# Designing a minibinder against a DUF1642 protein

The target is a DUF1642 domain-containing protein from Lacticaseibacillus.

Target sequence: MSEEKIYLIKNDHGEYLTVERTAPWWNSPVGTAVRNIDVALAWAEKYGGHIVTFVEEPKKVVLTKEQAEIVEGAHDFEFPASYISRCNEDEELLMNAYVNGYTLEKEKKYNVKVPKKWSGDDKHYWTKEQDGTLTWAHLINNDCMTPYQQFTLTEIEHYSLQDCERVEIKQEDEK

Starting binder: SDDLIMDIAQFQSIIERLRKESIEVQEEIDNPDEPSAYLESMLSFLRERLEDTMAMMILAKKILAAQ

Co-folded model of the target and the binder:
């Protein structure tokens, strides 16, 4: 993976040199980065700090599981570019992922409604039991029980729920 | 060399912003809502930063030309 270096100038108080109007010359959380070492040296000489080197990692593309399988297959193949080009997918995206790495798309999860004709209303949802069977219940807002009402597309196919109405669950990242 | 080109582009962007901000401060000096000493200090600060950023861009261009 290609690494690009960037340089910031730091003083003995842990502050970074910045040229932005909104900050003093020295700013604790934000500094002006440069990519050329001779430019960085000139800044350090003028303002009396020392150079701190950071490695700028390429932003990783997000892949589906299927796309990731193609990329991993390409790593096992003698001619990876030929492998990727034959998979009838976005070649630029997959080659980027091959070279720079990727992150997996979070698998979408759904609440799956029980048909109104079975439950008598539209407020019941399929619910997994620990023994692998299904029941139905009102939507539960309880951390311990909420996962039992969440289904991936694979699980929907496994339980033969493809014909049921589903509601996508929006997932938020934790800190 | 690509590093120098990127640094020059960054400095050009900073210079353009500093020039715009200097004009805005000068307009406030001409029609003040704040004490004149404060505004003059801001303008002096912006001009100093502009001069230093221009010097760094010139240095980067000289290094690039030497390659």

All structures here were computed rather than measured, so every effect on binding is a prediction.

## 1. L4H and T53M

L4H fell in the binder's first helix and T53M in its second. Neither old residue had assignable contacts, because the starting design could not be placed reliably on the target. With these substitutions, predicted binding got worse. The variant had no reliable placement either, so contacts offered no explanation, and the starting design was kept.

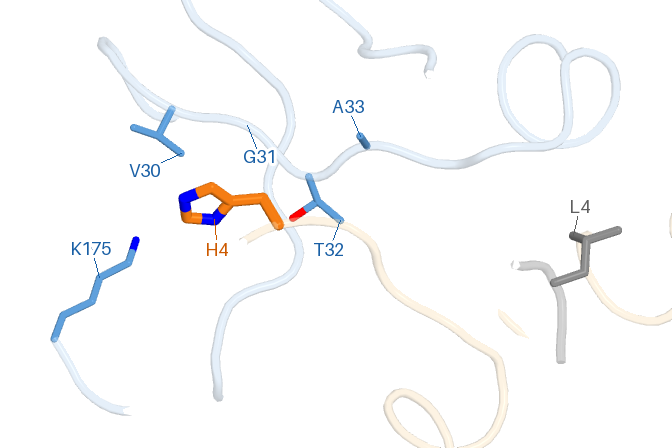
L4H near target V30, G31, T32 and A33, with the old binder overlaid on the new pose (old side chain gray, new orange, target blue). Here and below, any dashes link polar atoms that lie close in one sampled model; the text goes by what most predictions agree on, which may be fewer bonds.

## 2. M6W and E24D

Both substitutions lay in the first helix, where M6 and E24 likewise had no known contacts. Their effect on predicted binding was favorable, and both were carried forward. The binder now had a defined pose, with W6 against the target's R35 and D24 making no lasting contact. An indole ring suits arginine's long, flat-tipped side chain, but the two substitutions were not separated.

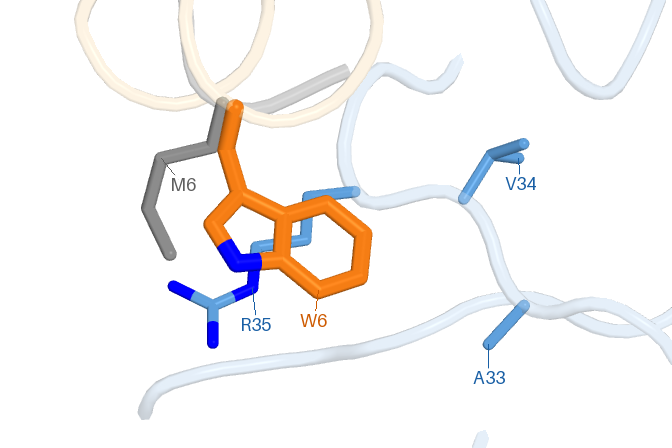
M6W beside target A33, V34 and R35.

## 3. F45G and L46Y

In the second helix, F45 had rested on the target's T22 and A23, and L46 on T22. For F45G with L46Y, the model expected binding to rise, and both were kept. Y46 stayed on T22, which G45 only grazed. The binder's R49 gained packing on target P24 but lost W25 and its hydrogen bonds to the R21 and P24 backbone. Removing a bulky ring may have let the helix settle differently against this loop.

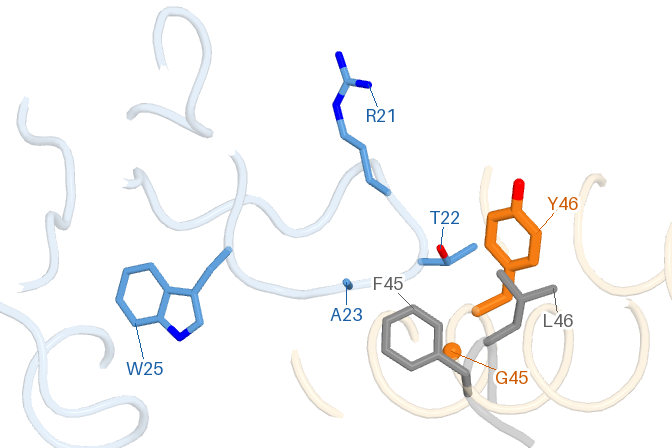
F45G and L46Y with target R21, T22, A23 and W25.

## 4. R17K and R49F

R17, in the first helix, had formed a salt bridge with the target's E20, while R49 lay against target V19, R21, T22 and P24. Set against the best design so far, this variant was a far weaker predicted binder and was dropped. It had no dependable pose. Lysine keeps the charge but has a shorter reach, and phenylalanine cannot donate side-chain hydrogen bonds, so either could have been responsible.

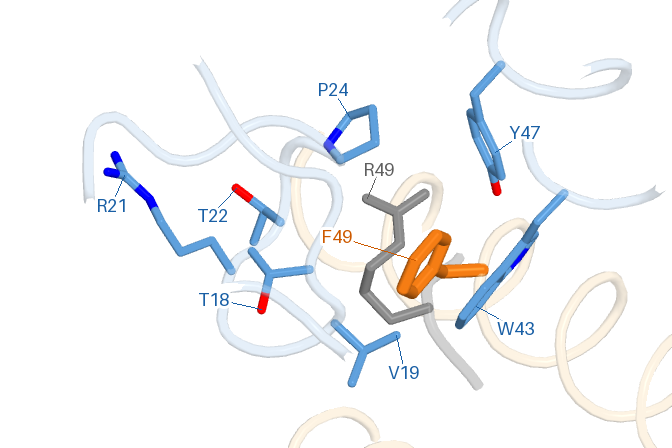
R49F among target V19, R21, T22, P24 and Y47.

## 5. E21K and I63F

The binder's E21 had made no lasting contact, and I63, late in the second helix, had touched the target's D38. When it came to E21K and I63F, modelled binding got better, and both were retained. K21 hydrogen-bonded to the backbone of target E20, and F63 covered both D38 and V39. A positive charge near an acidic residue and a broader nonpolar contact could each have helped.

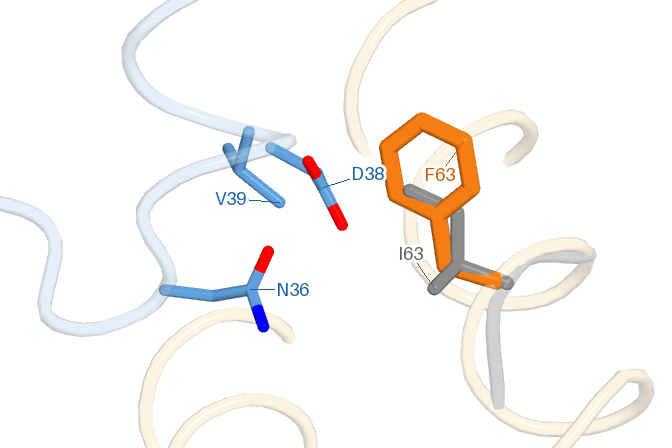
I63F beside target N36, D38 and V39.

## 6. L18Y and A60L

L18, in the first helix, had brushed the target's V19 and E20, and A60, in the second, had brushed V39. The predicted effect of enlarging both was strongly detrimental, and the pair was discarded. The variant could not be placed with confidence. Light contact need not mean spare room, and either larger side chain may have crowded the interface.

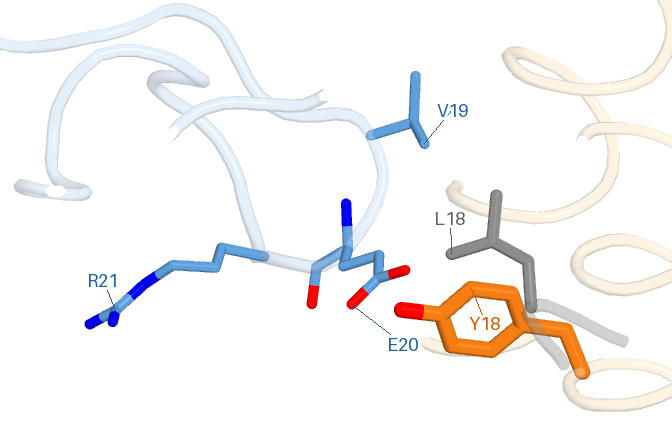
L18Y near target V19, E20 and R21.

## 7. D7I and Y46L

The binder's D7 had packed against target V34 and R35 and hydrogen-bonded to the backbone of R35 and N36. Its Y46 had lain on target R21 and T22. For D7I with Y46L, the model expected binding to fall sharply, so neither was kept. No reliable pose remained. Leucine at 46 had been compatible with a pose earlier, which cast more suspicion on D7I, since isoleucine cannot replace a carboxylate's hydrogen bonds.

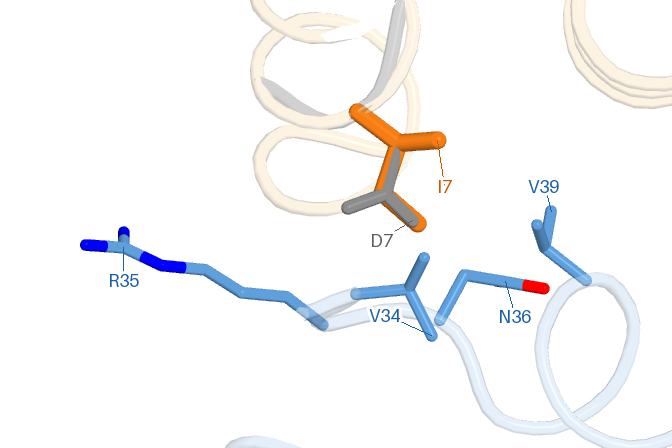
D7I overlaid on the earlier pose, by target V34, R35, N36 and V39.

## 8. F11L, K20R and S22I

All three lay in the first helix. F11 had contacted the target's V34, V39 and W43, whereas K20 and S22 had no steady partners. This variant was a stronger predicted binder and became the best design so far. L11 only skimmed W43, and the binder's R20 and I22 stayed out of steady contact. Elsewhere, W6 reached target A33, R49 hydrogen-bonded to target Y47, and D52 packed against Y47. The smaller residue at 11 may have let the helices seat better, though it was not tested alone.

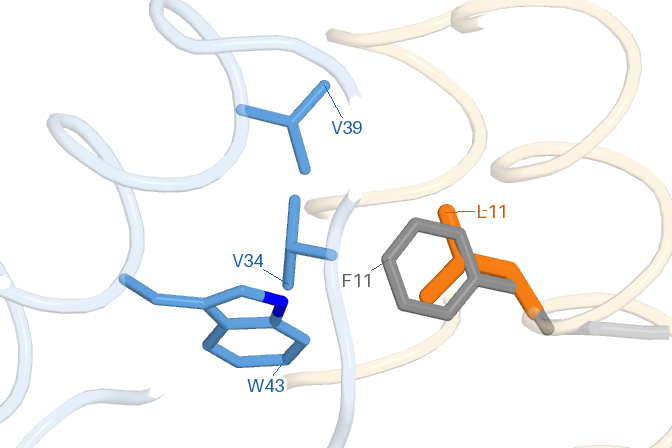
F11L facing target V34, V39 and W43.

## 9. D3Y and G45W

D3, near the binder's N-terminus, had lain against target R35 and N36, and G45 had grazed target T22. With D3Y and G45W, predicted binding got much worse, and both were dropped. The pose became uncertain. Tryptophan may have been too large beside the T22 loop, although an earlier design had accommodated phenylalanine there, and D3Y could also have contributed.

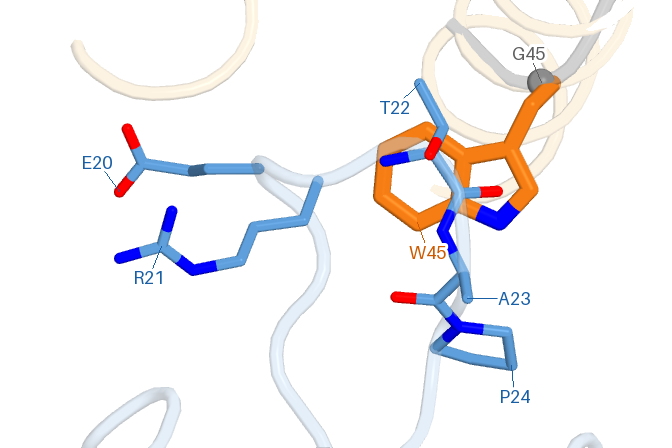
G45W overlaid on the earlier pose, by target residues E20 to P24.

## 10. D3G and T53V

Here D3 gave up the side chain that met target R35 and N36, while T53 had only lightly touched target V19 and W43. The effect on computed binding was about neutral, and the best design so far stood. G3 kept faint contact with R35 and N36, and V53 packed against V19. Either both changes mattered little, or added nonpolar packing offset a small loss.

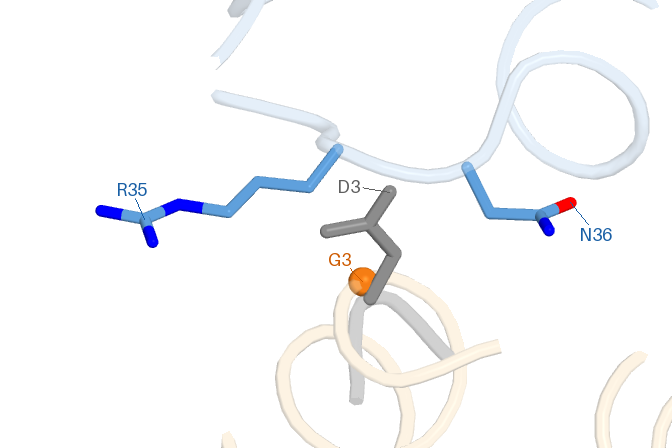
D3G beside target R35 and N36.

## 11. R17Q and R49Y

R17 had been paired with the target's E20. R49 had packed against target V19, R21 and P24 and hydrogen-bonded to Y47 and the T22 backbone. For R17Q with R49Y, the model expected binding to fall steeply, and neither was adopted. No trustworthy pose emerged. Glutamine cannot form a salt bridge, and a rigid ring probably could not follow arginine's path along the loop.

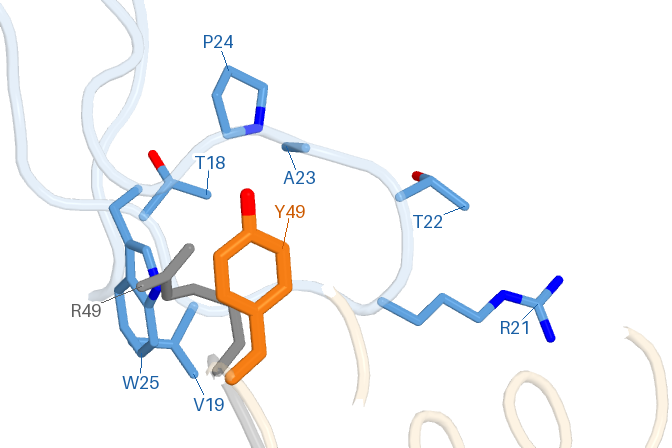
R49Y among target V19, R21, T22, P24 and W25.

## 12. D3N, M42K and A60D

The binder's D3 had touched target R35 and N36, M42 had rested on T22, and A60 had grazed V39. This variant was a much weaker predicted binder than the best design so far and was rejected. Its placement was unreliable. Since position 3 had tolerated glycine, the new charges were likelier causes, particularly an aspartate facing nonpolar V39 and close to the target's acidic D38.

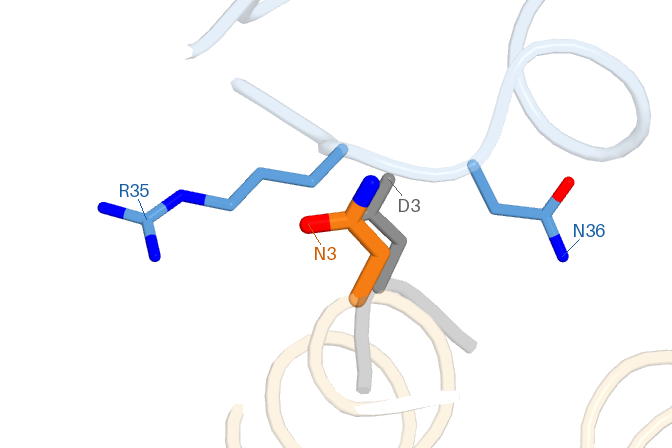
D3N beside target R35 and N36.

## 13. M42Q and I58E

In the second helix, M42 had contacted the target's T22, and I58 had no regular partner. When it came to M42Q and I58E, predicted binding stayed about where it was, and neither was carried forward. Q42 still packed against T22, and E58 made no steady contact. An uncharged side chain of similar length apparently served as well as methionine.

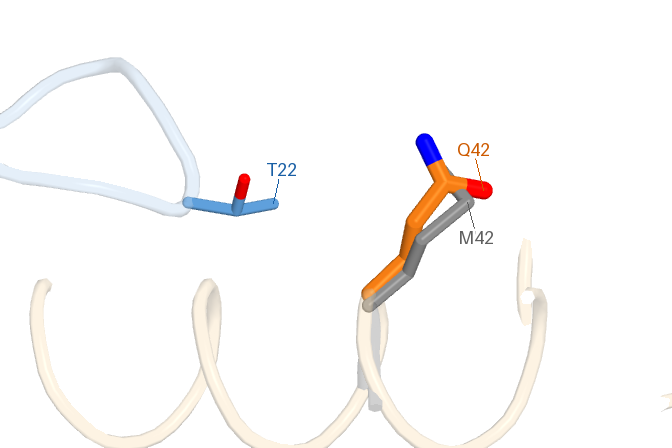
M42Q beside target T22.

## 14. R49T and F63I

R49 had linked the target's V19-to-P24 loop with Y47, and F63 had covered target D38 and V39. The predicted effect of shortening both was severely detrimental, so the variant was set aside. T49 kept V19 and R21 and hydrogen-bonded to the R21 backbone, but lost T22, P24 and Y47. Both I63 and the binder's M56 lost V39. Threonine seemed too short to span the site, though the thinner packing on V39 may have shared the blame.

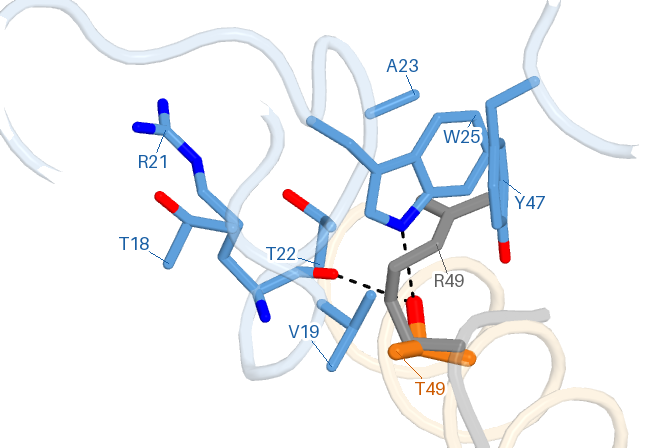
R49T among target V19, R21, T22 and Y47.

## 15. W6M and T53V

W6 had lain on the target's A33 and R35, and T53 had brushed V19 and W43. For W6M with T53V, the model expected binding to hold, and the best design so far was unchanged. M6 kept R35, and V53 packed against V19. The binder's D3 gained a hydrogen bond to target N36, and Q10 one to the A33 backbone. Tryptophan thus appeared dispensable here, perhaps because these contacts compensated.

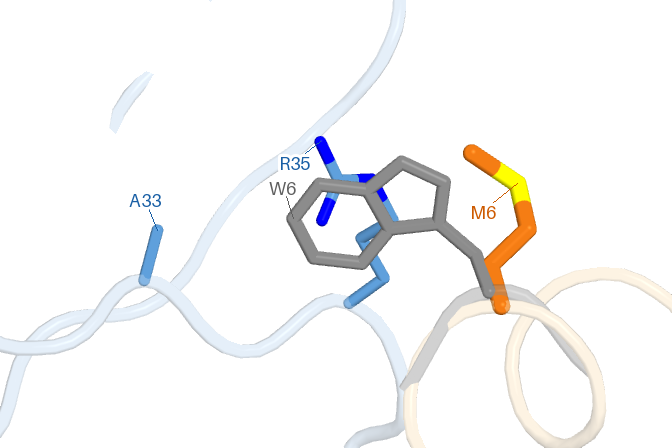
W6M beside target A33 and R35.

## 16. W6E and I14Y

In the first helix, W6 had covered target A33 and R35, and I14 had packed against V19 and E20. Compared with the best design so far, this variant was a far weaker predicted binder and was not kept. It lacked a credible pose. Glutamate offers less nonpolar surface than tryptophan or methionine, and tyrosine may not have fitted the space that isoleucine filled.

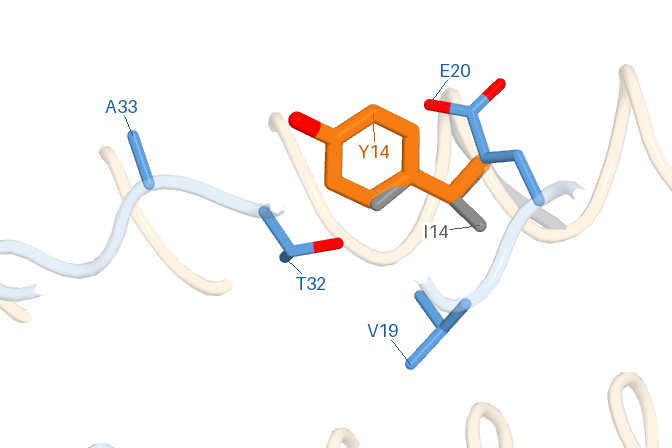
I14Y overlaid on the earlier pose, by target V19, E20, T32 and A33.

## 17. G45Q and D52G

G45 had grazed the target's T22. D52, further along the second helix, had packed against target K46 and Y47, forming a salt bridge with K46 and a hydrogen bond with Y47. With G45Q and D52G, modelled binding got worse, and both were dropped. Q45 packed against T22, but G52 only skimmed W43 and K46. R49 lost its bond to Y47 and traded packing on R21 for a backbone hydrogen bond. The loss of these polar links to the target's helix probably outweighed the new packing.

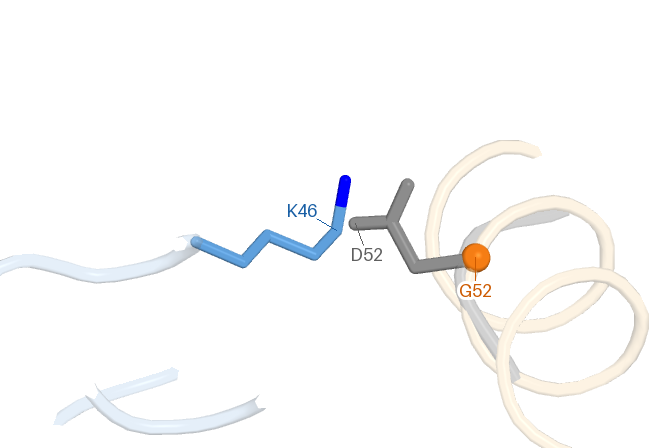
D52G near target K46, with the old binder overlaid on the new pose.

## 18. R17L and Y46M

R17 had supplied the salt bridge to target E20, and Y46 had covered target R21 and T22. The effect of R17L and Y46M on predicted binding was strongly detrimental, and neither was retained. L17 scarcely reached E20, the binder's L18 lost it, and M46 kept only T22. R49 lost P24 and Y47 while gaining W25 and a bond to the R21 backbone, and Q10 bonded to the target's A33 backbone. These gains apparently could not replace the charge pair and the ring's packing.

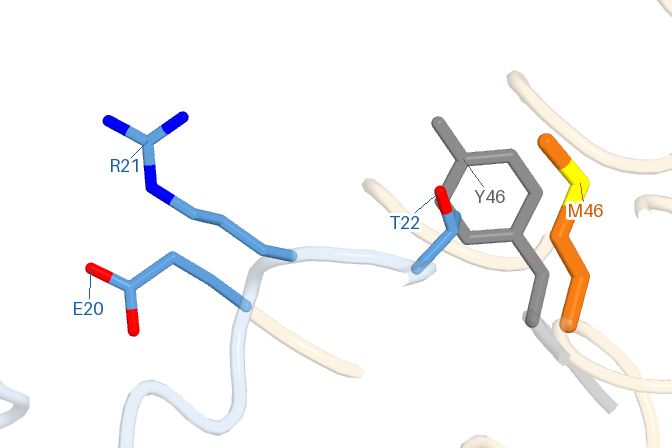
Y46M beside target E20, R21 and T22.

## What this target wants from a binder

The best design overall was variant 8, which carried M6W, F11L, K20R, E21K, S22I, E24D, F45G, L46Y and I63F. It had a confidently modelled interface and far better predicted binding than the start.

Final binder: SDDLIWDIAQLQSIIERLRRKIIDVQEEIDNPDEPSAYLESMLSGYRERLEDTMAMMILAKKFLAAQ

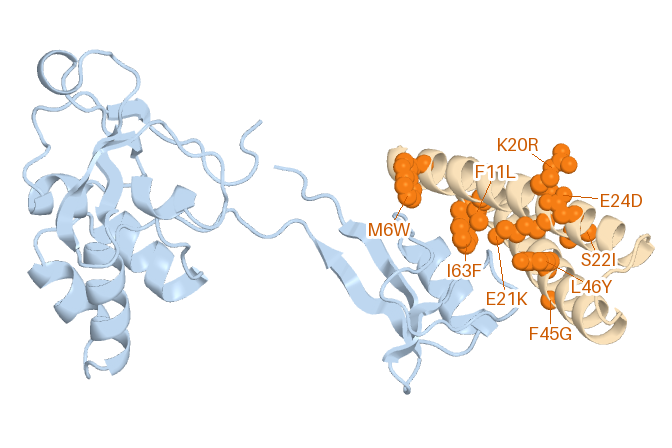
The final complex, with the target pale blue, the binder pale orange and the changed side chains as orange spheres.

The predictions favored a set of charged anchors on the binder: D7 for the backbone of target R35 and N36, R17 for E20, R49 for the T22 loop and Y47, and D52 for K46 and Y47. Every variant that replaced one of them fared worse, though always alongside another substitution.

Around these anchors, the models favored well-fitted packing: the binder's I14 and L18 near target V19 and E20, Y46 on R21 and T22, M56 on V39, A42 and W43, and F63 on D38 and V39. The binder's K21 added a hydrogen bond to the target's E20 backbone. There was latitude at binder position 3 (aspartate or glycine), 6 (tryptophan or methionine), 42 (methionine or glutamine) and 53 (threonine or valine).

With the same caution about combined substitutions, the predictions argued against aromatic rings at binder positions 14, 18 and 49, against enlarging G45 or A60, and against new charges at 6, 42 or 60.